# Substitutions in a minibinder against an acylphosphatase

The target is an acylphosphatase from Bacillota (the chain shown may be one domain of it): MELVSAHVFISGVVQGVYYRGSLQKEALENQVYGWTRNLPDGRVEALLQGSKENVEAVIHWAESGPSRARVDKVEVEWEEPVETYDSFDIIG

The starting design is a 91-residue minibinder: HLTPLERRFQRLRRNFERSHLLLEMNIRELRRSGGDRNDRIVVAHDIRFIFRIAAVMRRVLREMRAAGSPAYRSARRWFRRAYREVLALIQ

Here is the predicted structure of the unmutated complex.
Amino acid sequence: MELVSAHVFISGVVQGVYYRGSLQKEALENQVYGWTRNLPDGRVEALLQGSKENVEAVIHWAESGPSRARVDKVEVEWEEPVETYDSFDIIG
Amino acid sequence: HLTPLERRFQRLRRNFERSHLLLEMNIRELRRSGGDRNDRIVVAHDIRFIFRIAAVMRRVLREMRAAGSPAYRSARRWFRRAYREVLALIQ
Repeated sequence: MELVSAHVFISGVVQGVYYRGSLQKEALENQVYGWTRNLPDGRVEALLQGSKENVEAVIHWAESGPSRARVDKVEVEWEEPVETYDSFDIIG
Repeated sequence: HLTPLERRFQRLRRNFERSHLLLEMNIRELRRSGGDRNDRIVVAHDIRFIFRIAAVMRRVLREMRAAGSPAYRSARRWFRRAYREVLALIQ
């Protein structure tokens, strides 16, 4: 199994709508680990680590997000893993 | 034409550069908020994350040196400067 990391930036109405909590739930359900946080510019940032198939599933969900969100754009940068995660944390 | 190892360094360099810009933005926000708790947590995470990238980059530089990569000296020079800039930012 090949471990991949995706560095993701989500734009739209994505803060204050339970996006990070919903993303955490979705990630854990897909055995994807890493973290997510709100950025001062209004975006949500996440690092998603797991199998390519599972990370892609979470990215696909992120395009819609929870019902109260309006997702305008999901930017994905595939990166080399620099550390291994065993949880998915909301860090800000 | 880059070797796989040199391509790996370039990917890490882009990762480092992006993380550096985000750290700058988040430090700026921490200062604006007067030390808000959430901003402190975000900045601490950013610092830990960029140093993890740096540690991997050092390992890749050692591998490039051992492989005789013609890109080694320029990559090392860039890394030393970039690392110094981050240290100056967080002081």

The structures and outcomes below are computed predictions about the interface, not measurements of affinity.

1. What does the substitution S19->Y, in helix 1 of the binder, do to the starting design? It is predicted to stabilize the complex by a large margin, and Y19 is carried forward. In the starting design S19 has no lasting contact with the target. Y19 rests against target residues H7 and E79 and hydrogen-bonds to both. Elsewhere, binder residues R8 and L12 lose their packing against target E80, a cost that the prediction evidently outweighs. A likely reason for the gain is size: serine is too small to fill the space that tyrosine occupies.

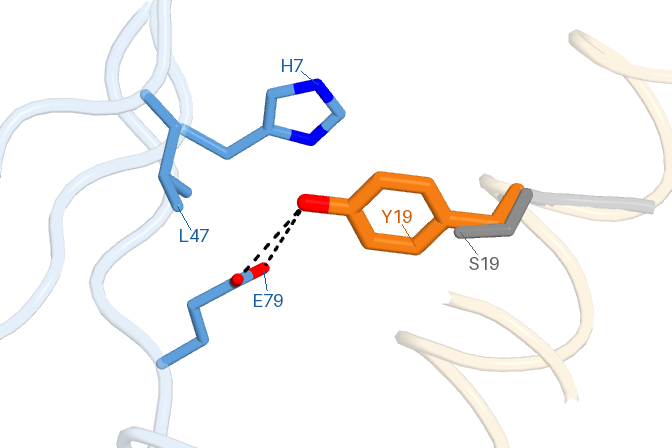
Close-up of S19->Y, with the old side chain in gray, the new one in orange and target residues H7, L47 and E79 in blue. Each close-up shows one of several predicted models, with close polar atoms joined by dashes; the text goes by what most predictions agree on, which may be fewer bonds.

2. Starting from the running best, which now has Y19, how does V42->N in helix 2 change the prediction? Predicted binding is stronger, and N42 joins the running best. V42 lies against target R37. With asparagine in its place, that packing gives way to a hydrogen bond from the binder's own backbone at position 42 to the same arginine. M25 also picks up contact with target D41, while Y19 loses its packing on E79 and H45 its hydrogen bond to W35. The new bond to R37 may account for the gain, though it comes from the backbone, so the contacts don't show why asparagine in particular favors it.

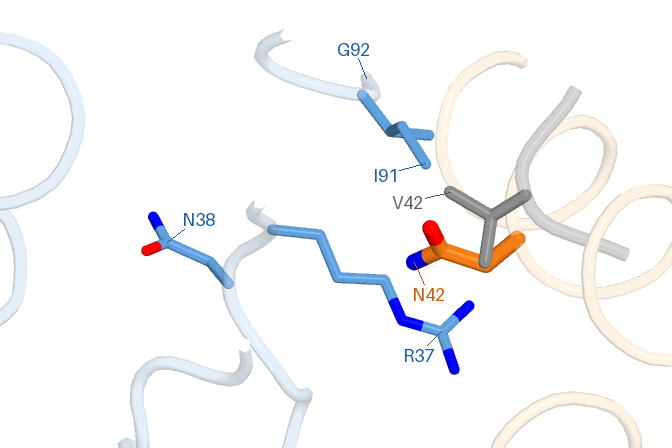
Close-up of V42->N, with target residues R37, N38, I91 and G92.

3. Can helix 2 take three substitutions together, N42->V/A44->R/F49->Y? This variant is predicted to weaken binding, so the running best keeps N42, A44 and F49. V42 goes back to packing against target R37, and the backbone hydrogen bond disappears. R44 finds no lasting partner on the target, just as A44 had none. Y49 holds the old contacts with L47, V82 and E83 and adds a hydrogen bond to E79. R18 no longer packs on H7, nor M25 on D41. Losing the bond at position 42 is a plausible cause, since the reverse substitution helped when made alone, but the three changes can't be fully separated here.

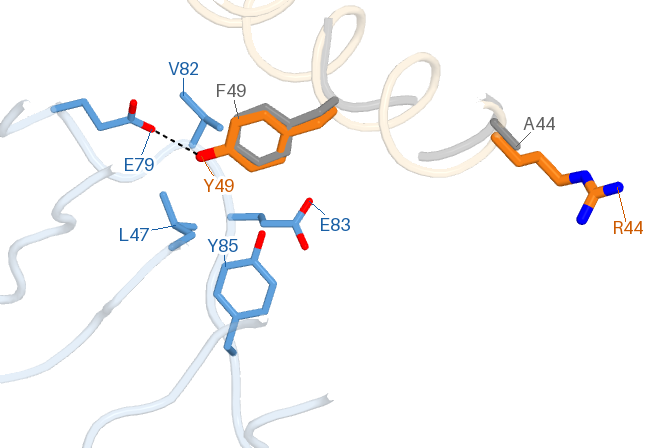
Close-up of F49->Y and A44->R, with target residues L47, E79, V82, E83 and Y85.

4. What if the running best takes L12->F/R18->T in helix 1 and D46->N in helix 2? The variant is predicted to destabilize the complex severely, and none of the three is kept. The model no longer places the binder reliably, so there are no new contacts to compare. The old ones are informative: R18 forms a salt bridge with target E79 and also touches H7, F9 and E77, D46 forms a salt bridge with target R37, and L12 touches E80 only lightly. Two of the substitutions remove a charge that faces its opposite on the target, which probably contributes, though the share of each is unknown.

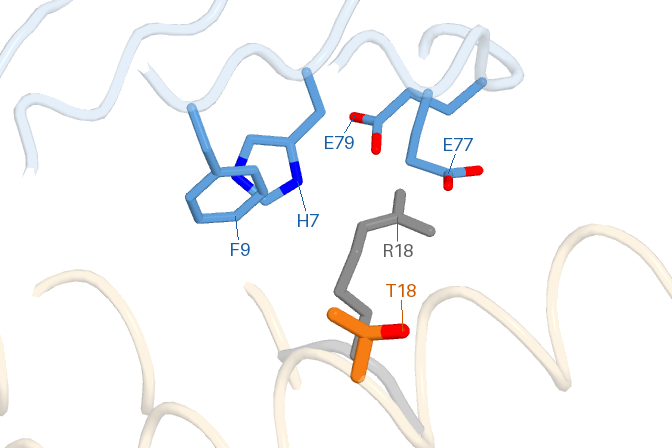
Close-up of R18->T, the variant laid onto the earlier design's pose, with target residues H7, F9, E77 and E79.

5. How does the running best respond to N42->S/D46->A/V56->F, all in helix 2? Predicted binding is far weaker, and the three original residues stay. Again the binder has no dependable placement, so the new side chains can't be assigned contacts. Before the change, the backbone at N42 hydrogen-bonds to target R37, D46 forms a salt bridge with that same arginine, and V56 sits against V82. Alanine has no charge to offer R37, which is one likely part of the loss. Whether S42 or F56 does harm of its own remains open.

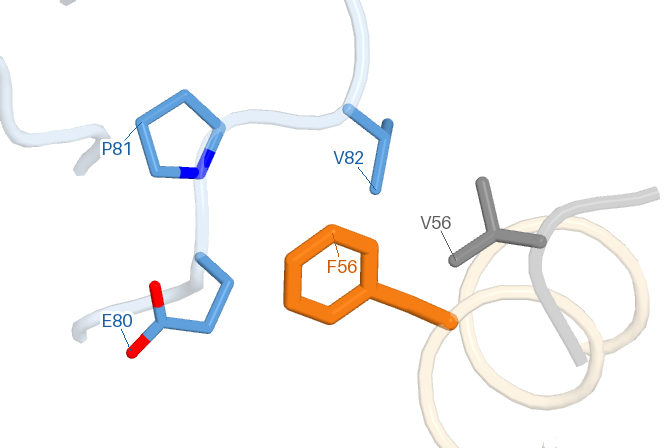
Close-up of V56->F, with target residues E80, P81 and V82.

6. What follows from N15->Q in helix 1, F51->G in helix 2 and P70->A in a loop, made together? The variant is predicted to strengthen binding, and all three substitutions are carried forward. N15 makes only slight contact with target E79 and E80. Q15 packs against E79, and its side chain hydrogen-bonds to the backbone of E80. Y19 regains its packing on E79 as well. Positions 51 and 70 have no lasting target contact before or after. Glutamine's longer side chain may explain the improved reach, but with three changes at once the gain can't be credited to it alone.

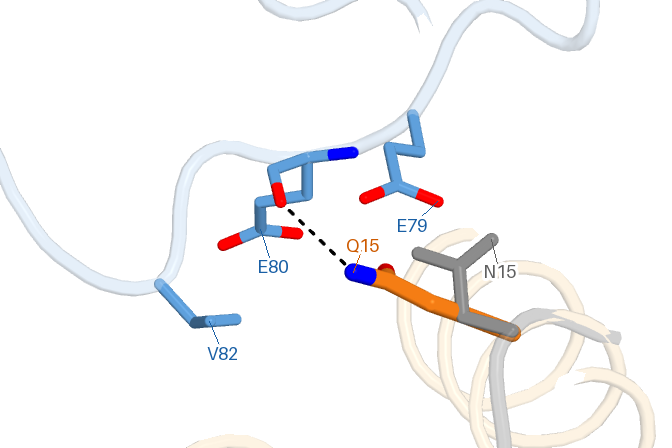
Close-up of N15->Q, with target residues E79, E80 and V82.

7. Does the running best tolerate L12->V in helix 1 with I41->E/R52->H in helix 2? Predicted binding is weaker, and the running best is unchanged. V12 still packs on target E80, as L12 does. E41 gives up the faint contact that I41 has with I91 and G92. At position 52, the arginine's salt bridge with target E83 becomes a hydrogen bond from histidine, which packs on V82 and E83. L22 also loses its packing on L39. Histidine carries less positive charge than arginine at neutral pH, so a weaker pull on E83 may be part of the decline.

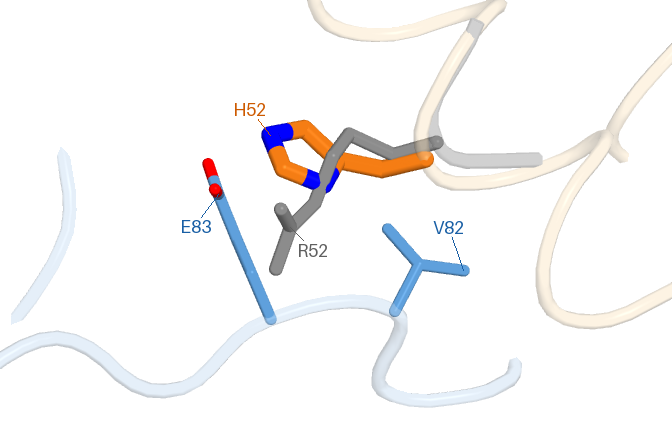
Close-up of R52->H, with target residues V82 and E83.

8. What is the effect of Q15->T/Y19->A in helix 1 together with N42->V in helix 2? The variant is predicted to diminish binding greatly, and none of it is kept. No trustworthy placement remains, so only the lost contacts can be described. Q15 had packed on target E79 and bonded to the backbone of E80, Y19 had packed on and hydrogen-bonded to H7 and E79, and the backbone at N42 had bonded to R37. Threonine and alanine are both smaller than the residues they replace, which would leave less to hold this side of the target. The individual costs are not separated.

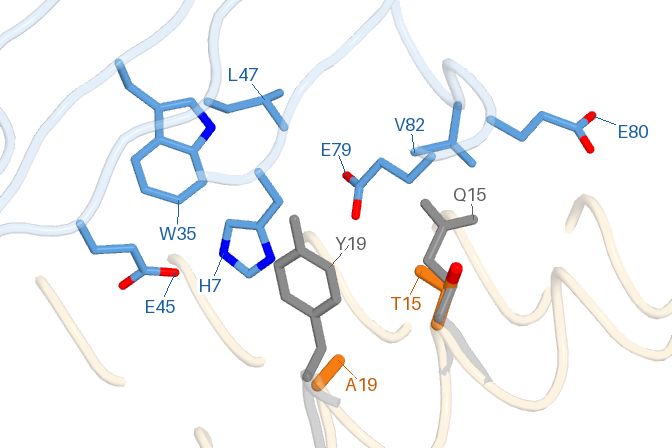
Close-up of Y19->A and Q15->T, the variant laid onto the earlier design's pose, with target residues H7, W35, E45, L47, E79, E80 and V82.

9. How does the running best fare with R18->E/Y19->F in helix 1 and I53->L in helix 2? It is predicted to lose stability in the complex, and the running best stands. R18 has salt bridges with target E77 and E79 and a hydrogen bond to H7. E18 keeps only packing, on H7 and F9. F19 has no hydrogen bonds and packs on H7 and W35, whereas L53 still meets V82 as I53 does. R8 gains packing on E80, and R52 loses its packing on V82. The reversed charge at position 18, now negative near acidic residues, is the most likely problem, though it was not tested alone.

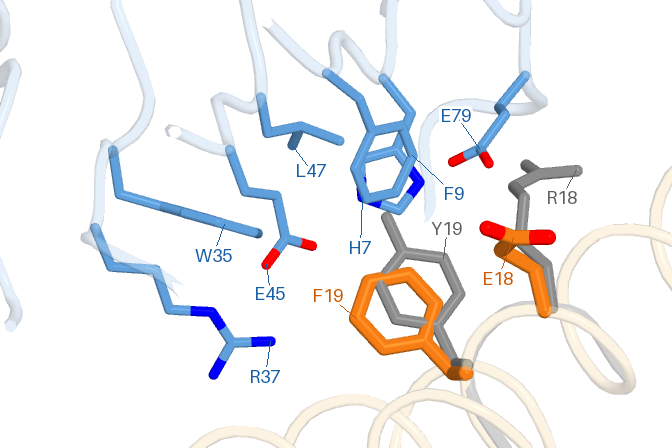
Close-up of Y19->F and R18->E, with target residues H7, F9, W35, R37, E45, L47 and E79.

10. What do Q15->G/L22->F in helix 1 and I41->R/R52->S in helix 2 do as a set? Predicted binding is much weaker, and the set is dropped. G15 has no lasting target contact, so the packing on E79 and the bond to the backbone of E80 are gone. F22 trades L39 for H7 while keeping F9, and R41 grazes I91. S52 hydrogen-bonds to target E83 but can't form the salt bridge R52 had, a likely contributor because serine is uncharged. Y19 loses its contacts with E79, and M25 its packing on P40. New salt bridging from R11 to E80, and packing of R18 on E79, do not rescue the prediction.

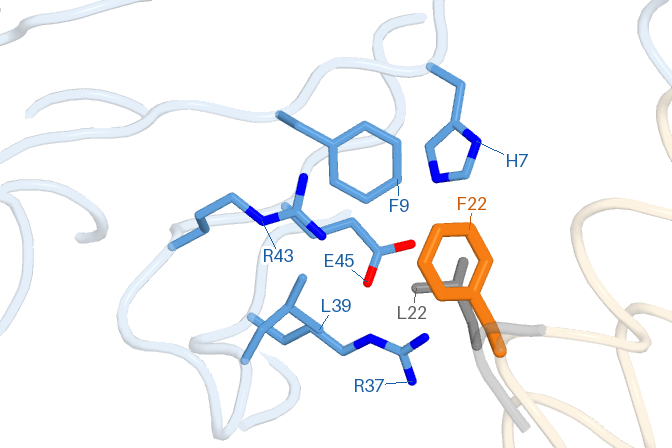
Close-up of L22->F, with target residues H7, F9, R37, L39, R43 and E45.

11. Can the running best absorb L12->E/R18->Q/L22->V in helix 1 and I53->Q in helix 2? The variant is predicted to destabilize the complex strongly, and it is not adopted. E12 puts a negative charge close to target E80, where L12 had packed. Q18 retains only a light touch on H7 and F9, without the salt bridges to E77 and E79. V22 keeps F9 but not L39, and Q53 loses V82. Q15 shifts its contacts to H7 and E77, R14 gains a salt bridge with E77, and Y19 loses its bond to H7 and its packing on E79. Poorer charge matching with the acidic residues is a reasonable inference for part of the loss.

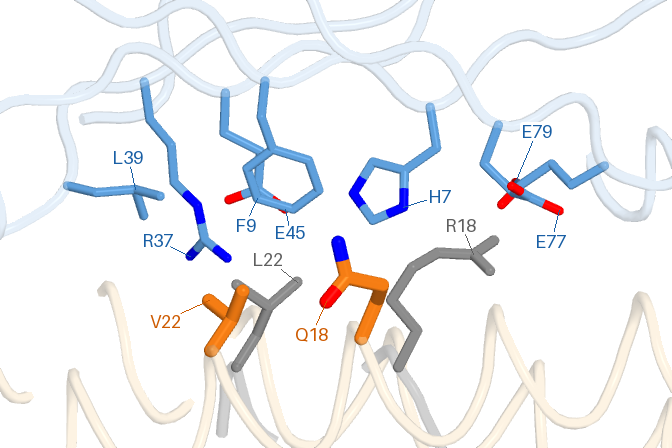
Close-up of L22->V and R18->Q, with target residues H7, F9, R37, L39, E45, E77 and E79.

12. Does R84->A, a single substitution in helix 3, matter to the running best? Predicted binding is essentially unchanged, and R84 stays for now. Neither the arginine nor the alanine has a lasting contact with the target. That fits the flat result: a side chain away from the interface has little direct say in it.

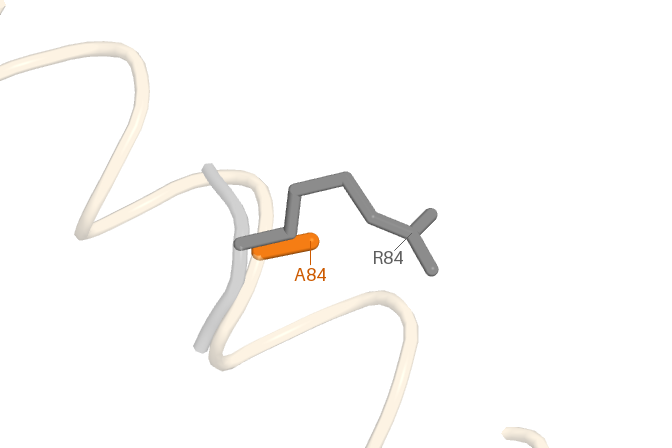
Close-up of R84->A, where no target residue is close enough to be drawn.

13. What does N38->T, at the start of helix 2, do by itself? The prediction stays about level, and the running best keeps N38. The asparagine only brushes target G92, while T38 packs against it. This extra contact with a glycine, which has no side chain to offer, is apparently too small to shift the outcome.

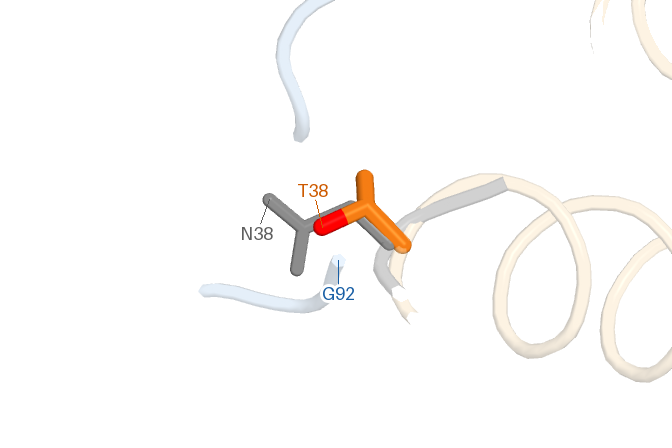
Close-up of N38->T, with target residue G92.

14. How does the single substitution H45->E in helix 2 affect the running best? It is predicted to weaken binding, and H45 remains. The histidine packs against target W35 and I91. E45 keeps I91 but loses W35, and L22 in helix 1 loses its packing on L39. Since nothing else was changed, the decline belongs to this substitution. An aromatic ring probably suits the tryptophan better than a charged, non-aromatic side chain does.

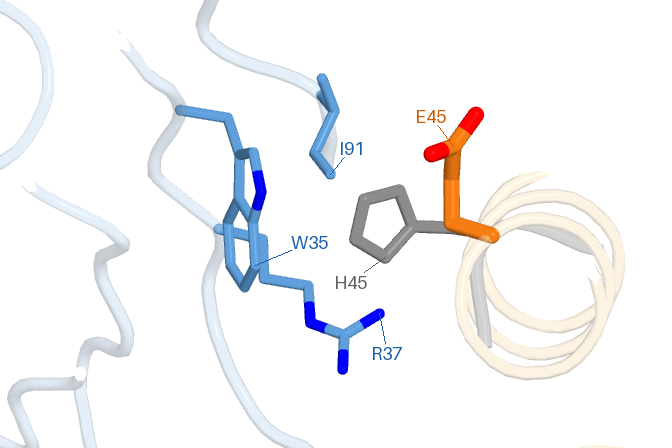
Close-up of H45->E, with target residues W35, R37 and I91.

15. What becomes of the running best with Y19->I/L22->I in helix 1 and F49->M in helix 2? Predicted binding holds about steady, and the variant is not carried forward. I19 gives up the tyrosine's hydrogen bonds and packing on E79, leaving a slight touch on H7. I22 matches L22 in packing on F9 and L39. M49 exchanges firm packing on V82 for light contact with V82, E83 and Y85. The contacts alone would suggest a loss, and they don't explain why none is predicted.

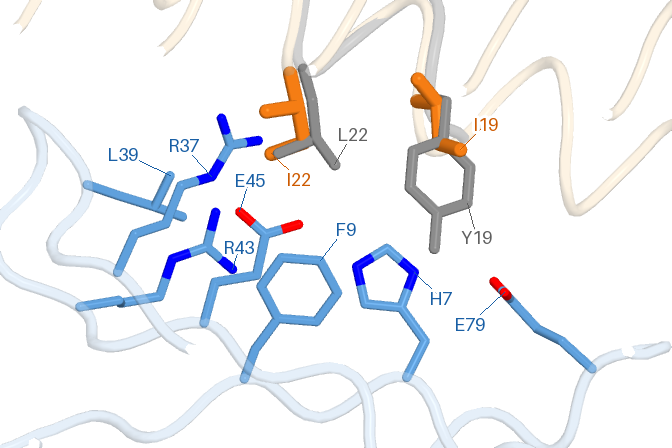
Close-up of L22->I and Y19->I, with target residues H7, F9, R37, L39, R43, E45 and E79.

16. What happens when N38->T/F49->I in helix 2 are combined with R84->A/E85->A in helix 3? The variant is predicted to boost binding, and all four substitutions enter the running best. T38 packs on target G92, I49 swaps packing on V82 for slight contact with E83 and Y85, and positions 84 and 85 touch nothing lasting in either form. R18 gains packing on F9, while Y19 loses its hydrogen bond to H7. N38->T and R84->A each left the prediction level when made alone, and the other two have no single test, so the source of the gain is unresolved. The contacts don't settle it.

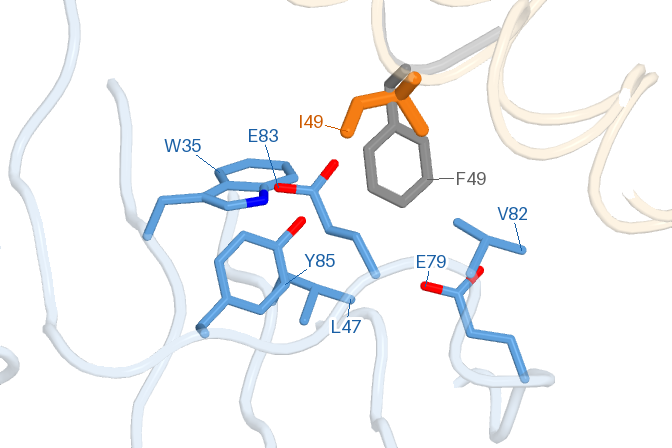
Close-up of F49->I, with target residues W35, L47, E79, V82, E83 and Y85.

17. How does D46->R, alone in helix 2, alter the running best? It is predicted to diminish binding, so D46 is retained. The aspartate forms a salt bridge with target R37. R46 instead lies near that arginine with the same charge, although it finds a salt bridge with target E45. Y19 gains a hydrogen bond to H7 and H45 one to R37, but Q15 loses its bond to E79 and R18 its packing on H7 and F9. Replacing attraction with repulsion at R37 is the likely reason.

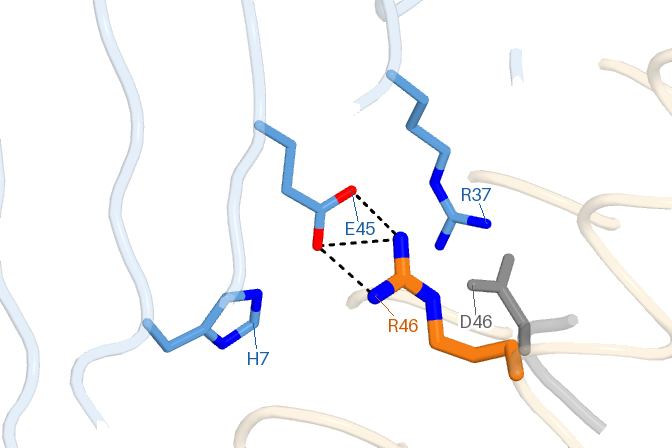
Close-up of D46->R, with target residues H7, R37 and E45.

The best design overall is the one from trial 16, predicted to bind far more strongly than the starting design: HLTPLERRFQRLRRQFERYHLLLEMNIRELRRSGGDRTDRINVAHDIRIIGRIAAVMRRVLREMRAAGSAAYRSARRWFRRAYAAVLALIQ

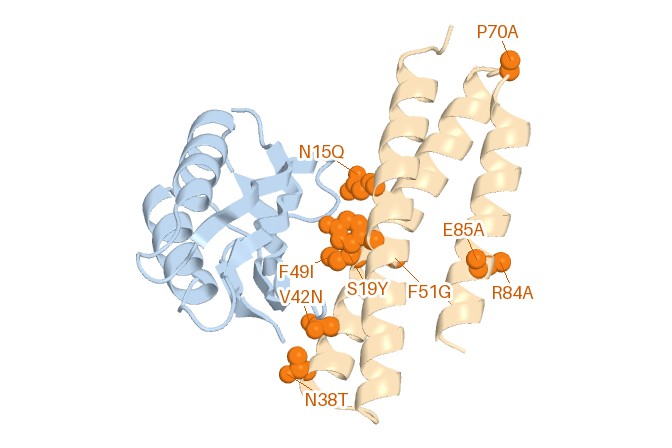
The whole final complex, with the target in pale blue, the binder in pale orange and the side chains that differ from the start as orange spheres.

What, then, does this target want from a binder? The predictions favor positive charge facing its acidic residues. R18 serves E77 and E79, and R52 serves E83; every variant that replaced either arginine was predicted to be weaker, though always alongside other substitutions. R8 and R48 make similar salt bridges, with E80 and E83, but were never varied. Target R37 calls for the opposite charge, supplied by D46, and the single change to arginine supports this most directly.

Position 19 favors a large side chain over serine. Tyrosine brought a large predicted gain alone, yet isoleucine appeared in a variant that held level, so the tyrosine's hydrogen bonds may not be essential. At position 42, asparagine is preferred to valine, and at 45 histidine is preferred to glutamate, each shown by a single substitution. At position 15, a long polar side chain such as glutamine looks suitable, with the caution that it was never tested alone.

Nonpolar side chains fit at L12, L22, I53 and V56, beside E80, F9 with L39, and V82. Isoleucine seems acceptable at 22, and position 49 does not appear to need an aromatic ring. Positions 38 and 84 had little effect alone.

The predictions advise against placing acids near E77, E79 and E80, placing a positive charge near R37, or trimming the side chains at 15 and 19 to very small ones. Whether any of these designs binds in reality is unknown.